A tryptophan on a β-strand, with an arginine and a glutamate on either side and an acidic loop nearby, marks the site on this target, an ArsR family transcriptional regulator from Cellulomonas.

The target sequence, which may be one domain of the protein: MSEPFAELARLDKLVHEPARLAVVSALAECEAADFVYLHRATGLSKGNLSSHLLTLEAAGLVTITKGYADRRPRTWVELSELGSYVVDDYWATMARLGSRWGARRRSPQNG

The starting binder, an antibody Fv: VH: EVQLVESGGGLVQPGGSLRLSCAASGFTVSKYLISWVRQAPGKGLEWVASIIPLIGSIDYADSVKGRFTISADTSKNTAYLQMNSLRAEDTAVYYCARFKVSMSGFILWGQGTLVTVSS VL: DIQMTQSPSSLSASVGDRVTITCRASQDIDKRLAWYQQKPGKAPKLLIYSASSLESGVPSRFSGSGSGTDFTLTISSLQPEDFATYYCQQWSPDGVTFGQGTKVEIK

Predicted starting complex, target first:
Amino acid sequence: MSEPFAELARLDKLVHEPARLAVVSALAECEAADFVYLHRATGLSKGNLSSHLLTLEAAGLVTITKGYADRRPRTWVELSELGSYVVDDYWATMARLGSRWGARRRSPQNG
Amino acid sequence: EVQLVESGGGLVQPGGSLRLSCAASGFTVSKYLISWVRQAPGKGLEWVASIIPLIGSIDYADSVKGRFTISADTSKNTAYLQMNSLRAEDTAVYYCARFKVSMSGFILWGQGTLVTVSS
Amino acid sequence: DIQMTQSPSSLSASVGDRVTITCRASQDIDKRLAWYQQKPGKAPKLLIYSASSLESGVPSRFSGSGSGTDFTLTISSLQPEDFATYYCQQWSPDGVTFGQGTKVEIK
Repeated sequence: MSEPFAELARLDKLVHEPARLAVVSALAECEAADFVYLHRATGLSKGNLSSHLLTLEAAGLVTITKGYADRRPRTWVELSELGSYVVDDYWATMARLGSRWGARRRSPQNG
Repeated sequence: EVQLVESGGGLVQPGGSLRLSCAASGFTVSKYLISWVRQAPGKGLEWVASIIPLIGSIDYADSVKGRFTISADTSKNTAYLQMNSLRAEDTAVYYCARFKVSMSGFILWGQGTLVTVSS
Repeated sequence: DIQMTQSPSSLSASVGDRVTITCRASQDIDKRLAWYQQKPGKAPKLLIYSASSLESGVPSRFSGSGSGTDFTLTISSLQPEDFATYYCQQWSPDGVTFGQGTKVEIK
């Protein structure tokens, strides 16, 4: 790694945002989720969740499917293929950066 | 290496009960959409029920609502179909399958287990 | 519930023939459609997902097309191993529905 902090500066601003990161990370842990589950799992208000889902959909990171079950509206959300890649890449980057940060601080005089 | 294996099929009288098991290996069932799909002898495929254990999402076909219960035990990596008030028209091979929502399709199927409802 | 009407219900064909099977949804399902092949005594096998995407390991003579309500599975040059029953399948937030099936038989 020749430029260790450049990766931080290039983090994806769409997913490096607390609310959106919570949403896409919850979606990465299951096959798909409905709006009710995402509301409960993230603790976001319904308005905030809806706004963030639209932002993620516009960027091609999620797919939103609306319909009805037993005459009630139902909304399903899933990561797109791109969304899955972006979320996995984000956490892989964070894990790598966290490990290097820990190694530098742990062994300064041997380094 | 990934697979689904059904068990628990057999002969049962009308009005009886039976529980099917779907044991998964090579992946954990908790985060995935697991379904039961049945096929009566000489007939087409019919979706029965689905579960995503982690989020507690459960759906049933109208033909089985109130009689069948889908569940999962994540510590045993197994899904179940409890079938009550069985009828002759429930006679079928029951498949366990994993549905991938992004593909809108069943990407993994078990071998099936036969349920016969007959006097 | 979304109904899936598949046609024909059966057909006879020879090796080398071009085979077309259609599937119609009772309402717009976008591209949320899959096609399966099933041989006697076996579980179904996924051929096409998302209406037109070929599953890994499936021969390129299989293709799918359509969106909305009208979908087609095409086998460009039928092979001996393609004699089977074919099913379409839709997904929606409240459930899954299969077509009735199309049996492809040797002429």

Nothing here is measured: both the structures and the effects of each replacement are computed predictions. Numbering runs sequentially along each chain. Binder residues carry VH or VL, and all others belong to the target, including that tryptophan, Trp76. Each mutant is compared with the parent sequence, the best design up to that point.

## VH 31 and 99

What do VH Lys31→Arg and VH Phe99→Trp do together? The mutant scores far below the parent sequence, with no reliable binding pose predicted. VH Lys31, in CDR-H1, lies against Glu29 and Cys30 and hydrogen-bonds to Glu31, backbone to backbone, while VH Phe99 only grazes Glu31. Either larger side chain might crowd this loop.

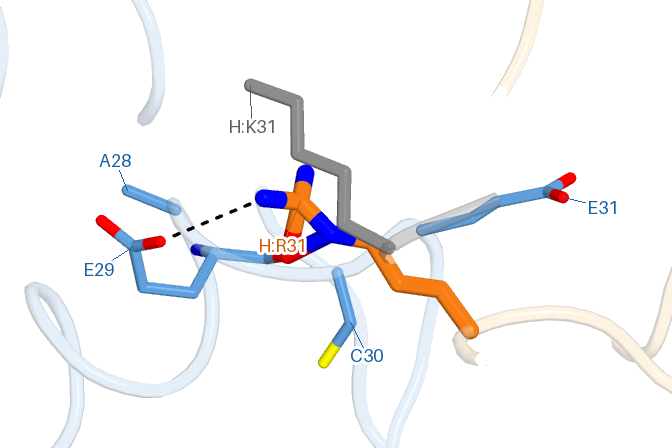
VH Lys31→Arg near Glu29, Cys30 and Glu31, with the old side chain gray, the new one orange and target residues blue. The close-ups each come from a single predicted structure, whose polar contacts are dashed; the text counts only contacts that most of the models share.

## VH 55

Can CDR-H2 take VH Ile55→Arg? It scores far below the parent sequence. The isoleucine nestles among Cys30, Ala33, Tyr37 and Trp76, and arginine yields no dependable pose. A long, charged side chain probably suits this nonpolar patch poorly.

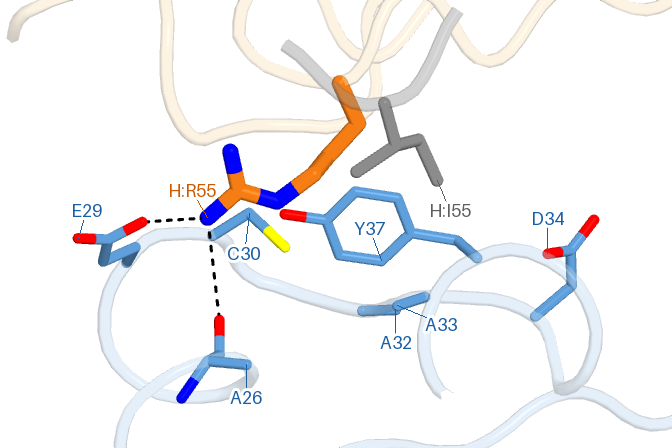
VH Ile55→Arg beside Cys30, Ala33 and Tyr37.

## VH 29 and VL 94

How about VH Val29→Leu with VL Asp94→Asn? The two score about level with the parent sequence, which stays. Neither residue at VH 29 holds a contact with the target. VL Asn94 trades packing on Tyr68 and Ala69 for a hydrogen bond to the Tyr68 backbone, while VH Arg98 loses its salt bridge to Glu31, so gains and losses may cancel.

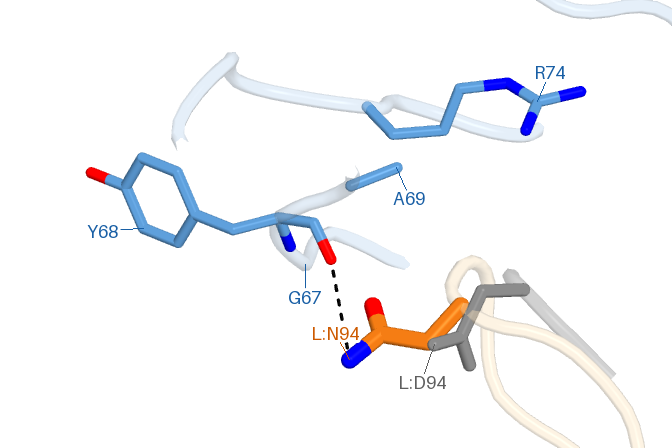
VL Asp94→Asn next to Tyr68 and Ala69.

## VH 32 and 52

What follows from VH Tyr32→Val and VH Ile52→Val? This mutant scores above the parent sequence and takes its place. VH Val32 rests on Glu31, which the tyrosine only brushed, and VH Val52 contacts Ala32 instead of Trp76. Smaller side chains may let the target loop settle differently, though the credit cannot be divided between them.

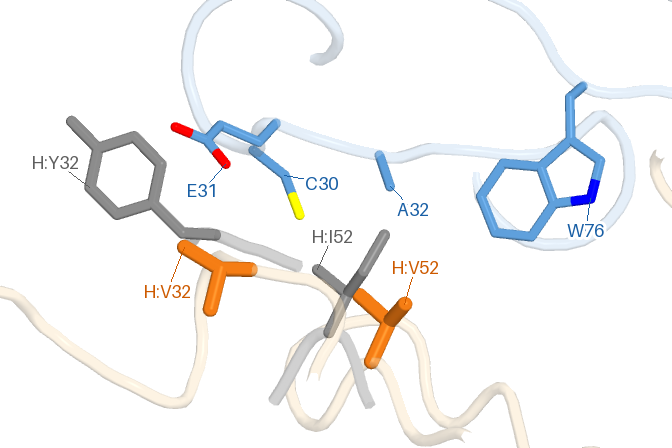
VH Ile52→Val and VH Tyr32→Val around Glu31, Ala32 and Trp76.

## VH 31 and VL 28

How does VH Lys31→Asp fare alongside VL Asp28→Leu? The pair scores below the parent sequence. VH Asp31 keeps the backbone bond to Glu31 and touches Cys30, but brings negative charge to an acidic stretch. VL Leu28 loses the backbone hydrogen bond its predecessor makes with Tyr68. Either could contribute.

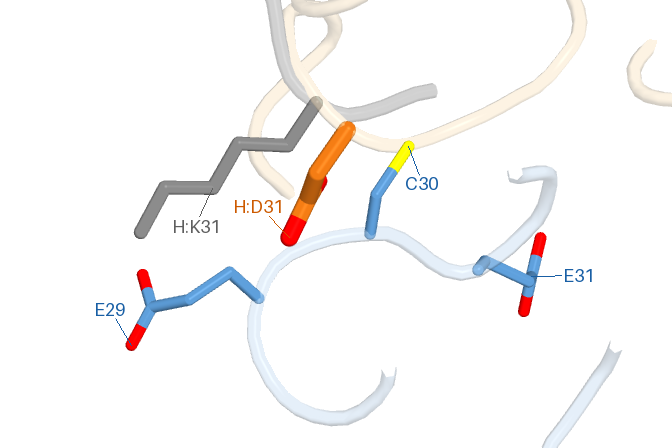
VH Lys31→Asp by Glu29, Cys30 and Glu31.

## VH 52 and 101

What if VH Val52→Ile comes with VH Val101→Gly? The result scores far below the parent sequence and has no trustworthy pose. The valines pack against Ala32 and Glu78, respectively. Since the starting design accommodates VH Ile52, suspicion falls on the glycine, which removes a side chain and may loosen CDR-H3.

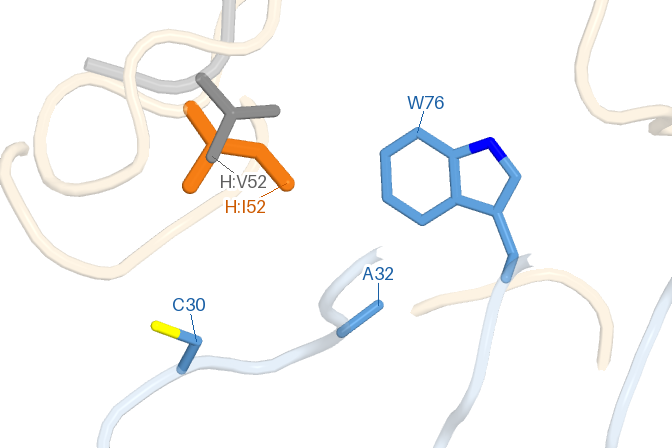
VH Val52→Ile near Cys30, Ala32 and Trp76.

## VL 27

Does VL Gln27→Phe make a difference? It scores about the same as the parent sequence and is not kept. Both side chains lean on Tyr68, and an aromatic partner seems to add little there.

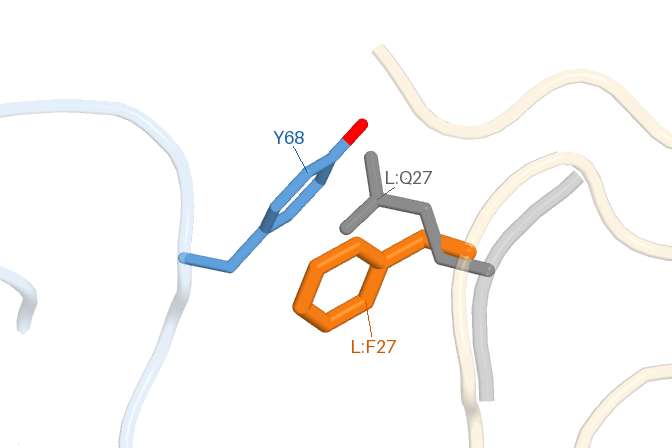
VL Gln27→Phe beside Tyr68.

## VH 98 and VL 28

What comes of VH Arg98→His plus VL Asp28→Asn? The mutant scores on a par with the parent sequence, which remains. A hydrogen bond replaces the salt bridge from VH 98 to Glu31, and VL 28 lets go of Tyr68. Apparently neither original interaction is essential.

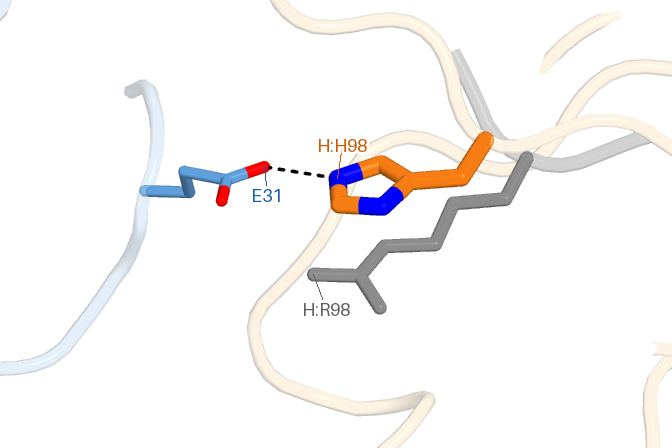
VH Arg98→His facing Glu31.

## VH 54 and 57

How does CDR-H2 respond to VH Leu54→Pro and VH Ser57→Arg? Together they score far below the parent sequence, leaving the pose uncertain. VH Leu54 covers Glu29 and Cys30, and VH Ser57 hydrogen-bonds to Arg74. Proline could distort the loop, and the new arginine could repel Arg74.

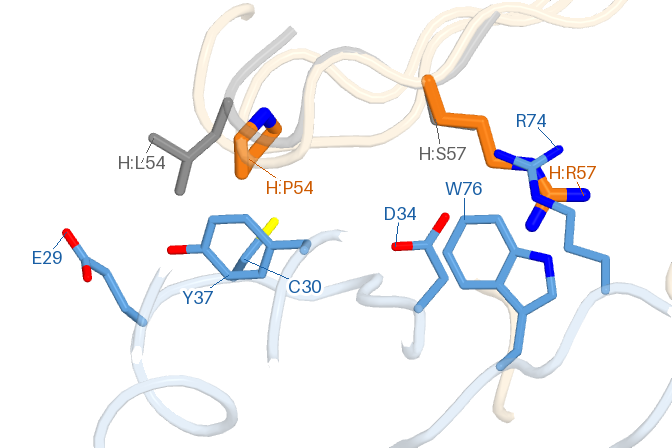
VH Leu54→Pro and VH Ser57→Arg, overlaid on the earlier design's pose, near Glu29, Cys30 and Arg74.

## VH 55 again

What does VH Ile55→Lys do? Like arginine, it scores far below the parent sequence, with no convincing pose. Here the isoleucine contacts Ala33, Tyr37 and Trp76, with a backbone hydrogen bond to Arg40. Lysine would put charge into a nonpolar patch, close to that positive residue.

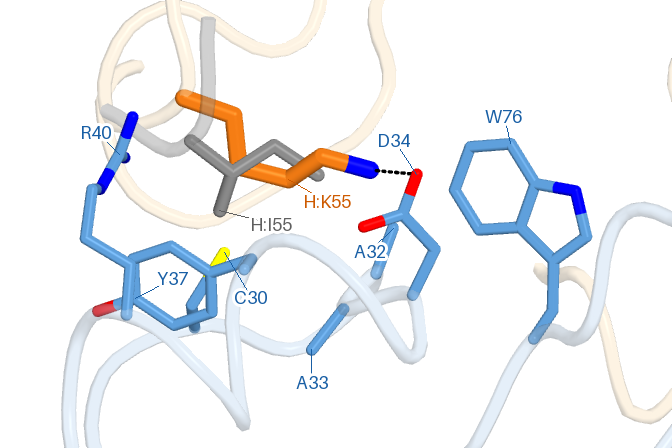
VH Ile55→Lys among Ala33, Tyr37, Arg40 and Trp76.

## VH 52 and 103

Where do VH Val52→Leu and VH Met103→Arg land? They score above the parent sequence, and both are carried forward. VH Leu52 keeps Ala32 and also reaches Trp76, while VH Val101 picks up Ala32. Neither residue at VH 103 touches the target steadily, so fuller nonpolar packing by the leucine is the likelier explanation, though it is not tested alone.

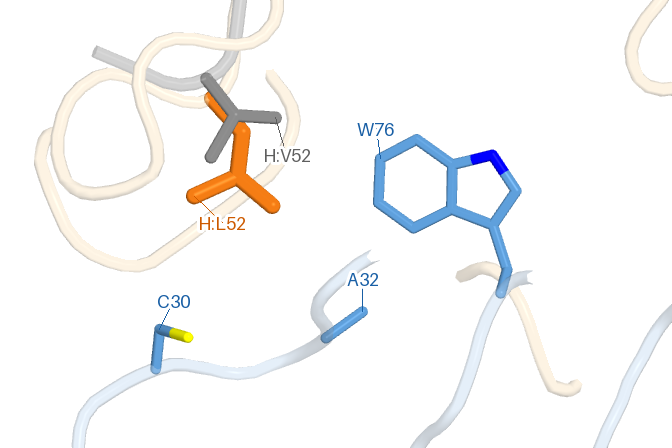
VH Val52→Leu with Ala32 and Trp76.

## VH 55 and VL 94

What happens with VH Ile55→Val and VL Asp94→Gly? This combination scores far below the parent sequence. VH Val55 still meets Ala33 and Tyr37 but misses Trp76, and VL Gly94 gives up the backbone bond and close packing with Tyr68. VH Val101 also leaves Trp76. Both trimmed side chains may share the blame.

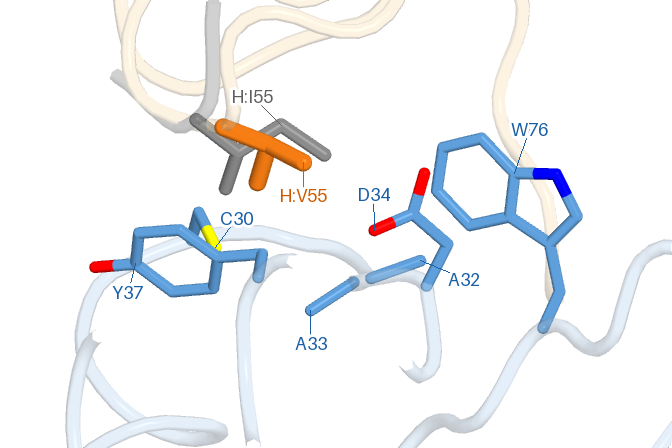
VH Ile55→Val near Ala33, Tyr37 and Trp76.

## VH 31 alone

What does VH Lys31→Asp do by itself? It scores far below the parent sequence. Its contacts with Cys30 and Glu31 survive, but VH Leu52 slips off Ala32, VH Lys100 loses its salt bridge to Glu78, and VH Ser102 loses a hydrogen bond to the same residue. Repulsion from Glu29 and Glu31 plausibly shifts the wider interface.

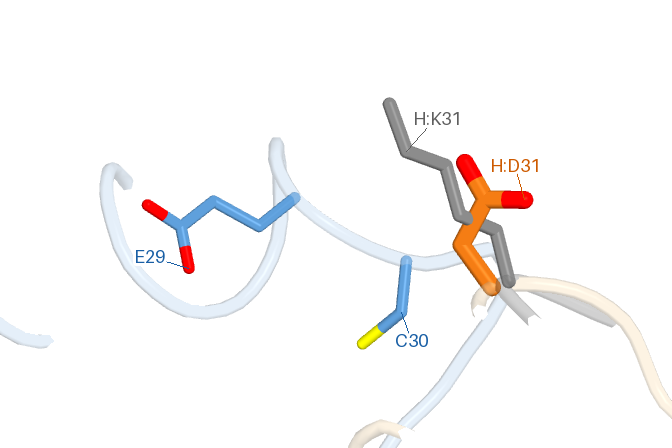
VH Lys31→Asp alongside Glu29 and Cys30.

## Aromatics at VH 55 and VL 94

How do VH Ile55→Tyr and VL Asp94→Trp fit? The mutant scores far below the parent sequence, and no pose is predicted with confidence. Large rings may be too bulky for the isoleucine's place by Tyr37 and Trp76, for the aspartate's place against Tyr68, or for both.

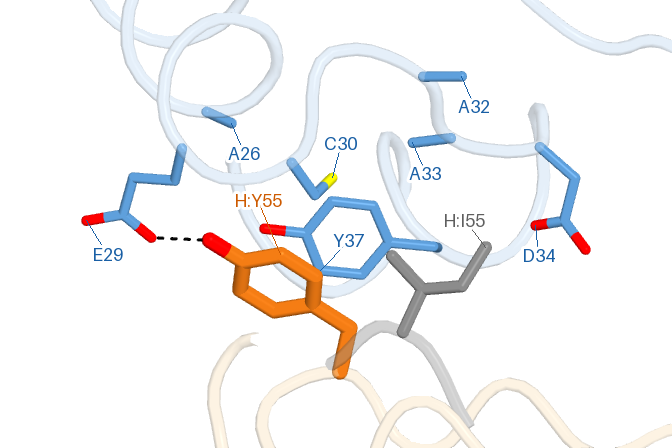
VH Ile55→Tyr by Ala33 and Tyr37.

## VH 33

What is the effect of VH Leu33→Glu? It scores far below the parent sequence. The leucine sits on Trp76, whereas glutamate finds no lasting partner, and VH Lys31 loses hold of Cys30 and Glu31. The tryptophan appears to need a nonpolar neighbor here.

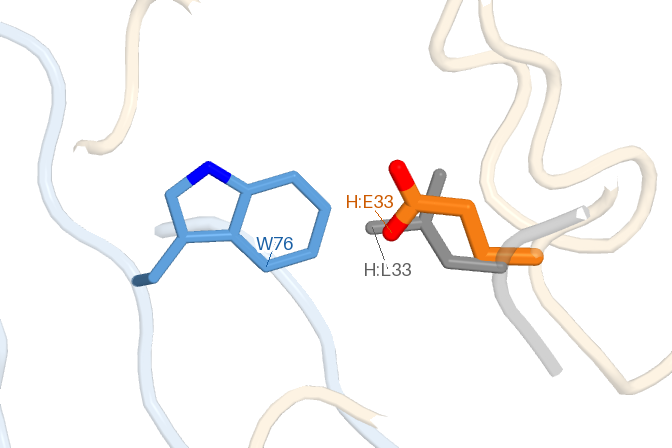
VH Leu33→Glu next to Trp76.

## VH 100 and VL 32

What about VH Lys100→Met with VL Arg32→Ser? These score below the parent sequence. VH Lys100 forms salt bridges with Glu31 and Glu78, while methionine merely packs against Glu31. VL Ser32 loses the arginine's contact with Thr65. The missing charge pairing is a reasonable suspect, but the effects are not separated.

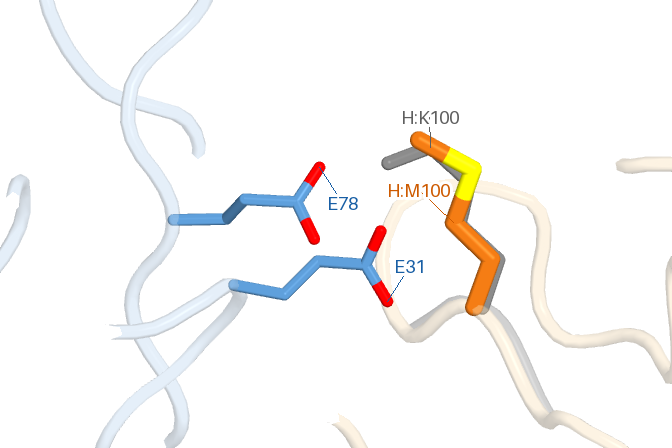
VH Lys100→Met with Glu31 and Glu78.

## VH 32

How does VH Val32→Lys play out? It scores below the parent sequence. The lysine turns a packing contact with Glu31 into a salt bridge, but VH Lys31 loses its backbone bond there and VH Leu52 leaves Ala32. The new charge pair seems not to repay the disturbed fit.

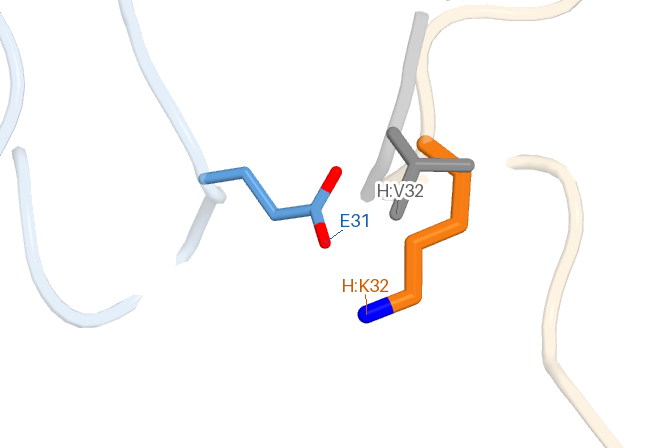
VH Val32→Lys beside Glu31.

## VL 93

What does VL Pro93→Gly do in CDR-L3? It scores above the parent sequence and is kept. Proline packs against Lys66, Gly67 and Arg74, whereas glycine makes backbone hydrogen bonds to Arg74 and Trp76. VL Ser92 now pairs with the Tyr68 backbone, and VL Arg32 bonds to that of Lys66. Removing the ring frees an amide NH and probably lets the loop lie closer to the strands.

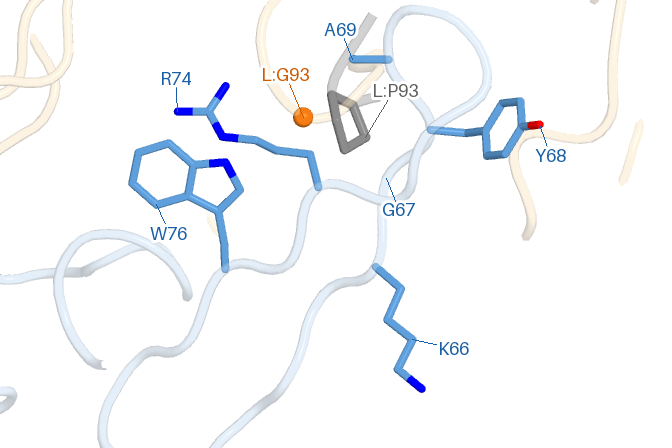
VL Pro93→Gly near Lys66, Tyr68, Arg74 and Trp76.

## What this target wants

The best design combines VH Tyr32→Val, VH Ile52→Leu, VH Met103→Arg and VL Pro93→Gly. It scores far above the start, with a confidently predicted interface.

Its sequence: VH: EVQLVESGGGLVQPGGSLRLSCAASGFTVSKVLISWVRQAPGKGLEWVASILPLIGSIDYADSVKGRFTISADTSKNTAYLQMNSLRAEDTAVYYCARFKVSRSGFILWGQGTLVTVSS VL: DIQMTQSPSSLSASVGDRVTITCRASQDIDKRLAWYQQKPGKAPKLLIYSASSLESGVPSRFSGSGSGTDFTLTISSLQPEDFATYYCQQWSGDGVTFGQGTKVEIK

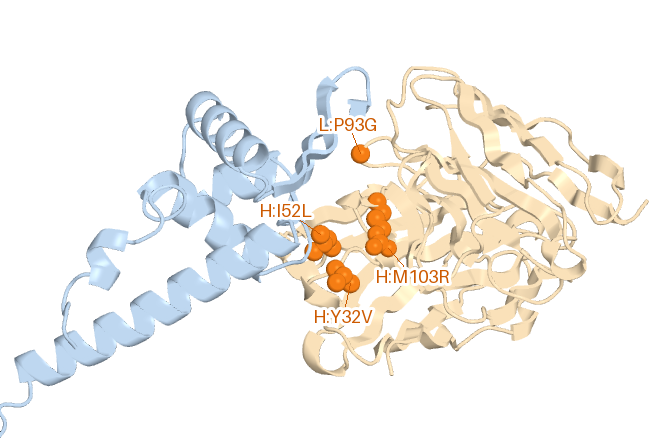
The final complex, with the target pale blue, the binder pale orange and side chains that differ from the start as orange spheres.

The predictions favor medium-sized aliphatic side chains around Trp76, Ala32 and Tyr37: VH Leu33, Leu52, Ile55 and Val101, joined at Trp76 by aromatic VL Trp91. Every mutant that alters VH Ile55 scores far below its parent sequence, though only the charged replacements are tested alone.

Around that core, they favor VH Lys31 and compact VH Val32 against the acidic loop, and VH Lys100 pairing with Glu31 and Glu78. VH Ser57 and VH Asp59 give Arg74 polar and acidic partners, while glycine at VL 93 allows backbone hydrogen bonding to the strands.

The models argue against acids at VH 31 or 33, positive charge at VH 55, and a lysine at VH 32, whose extra salt bridge comes at the expense of neighboring contacts.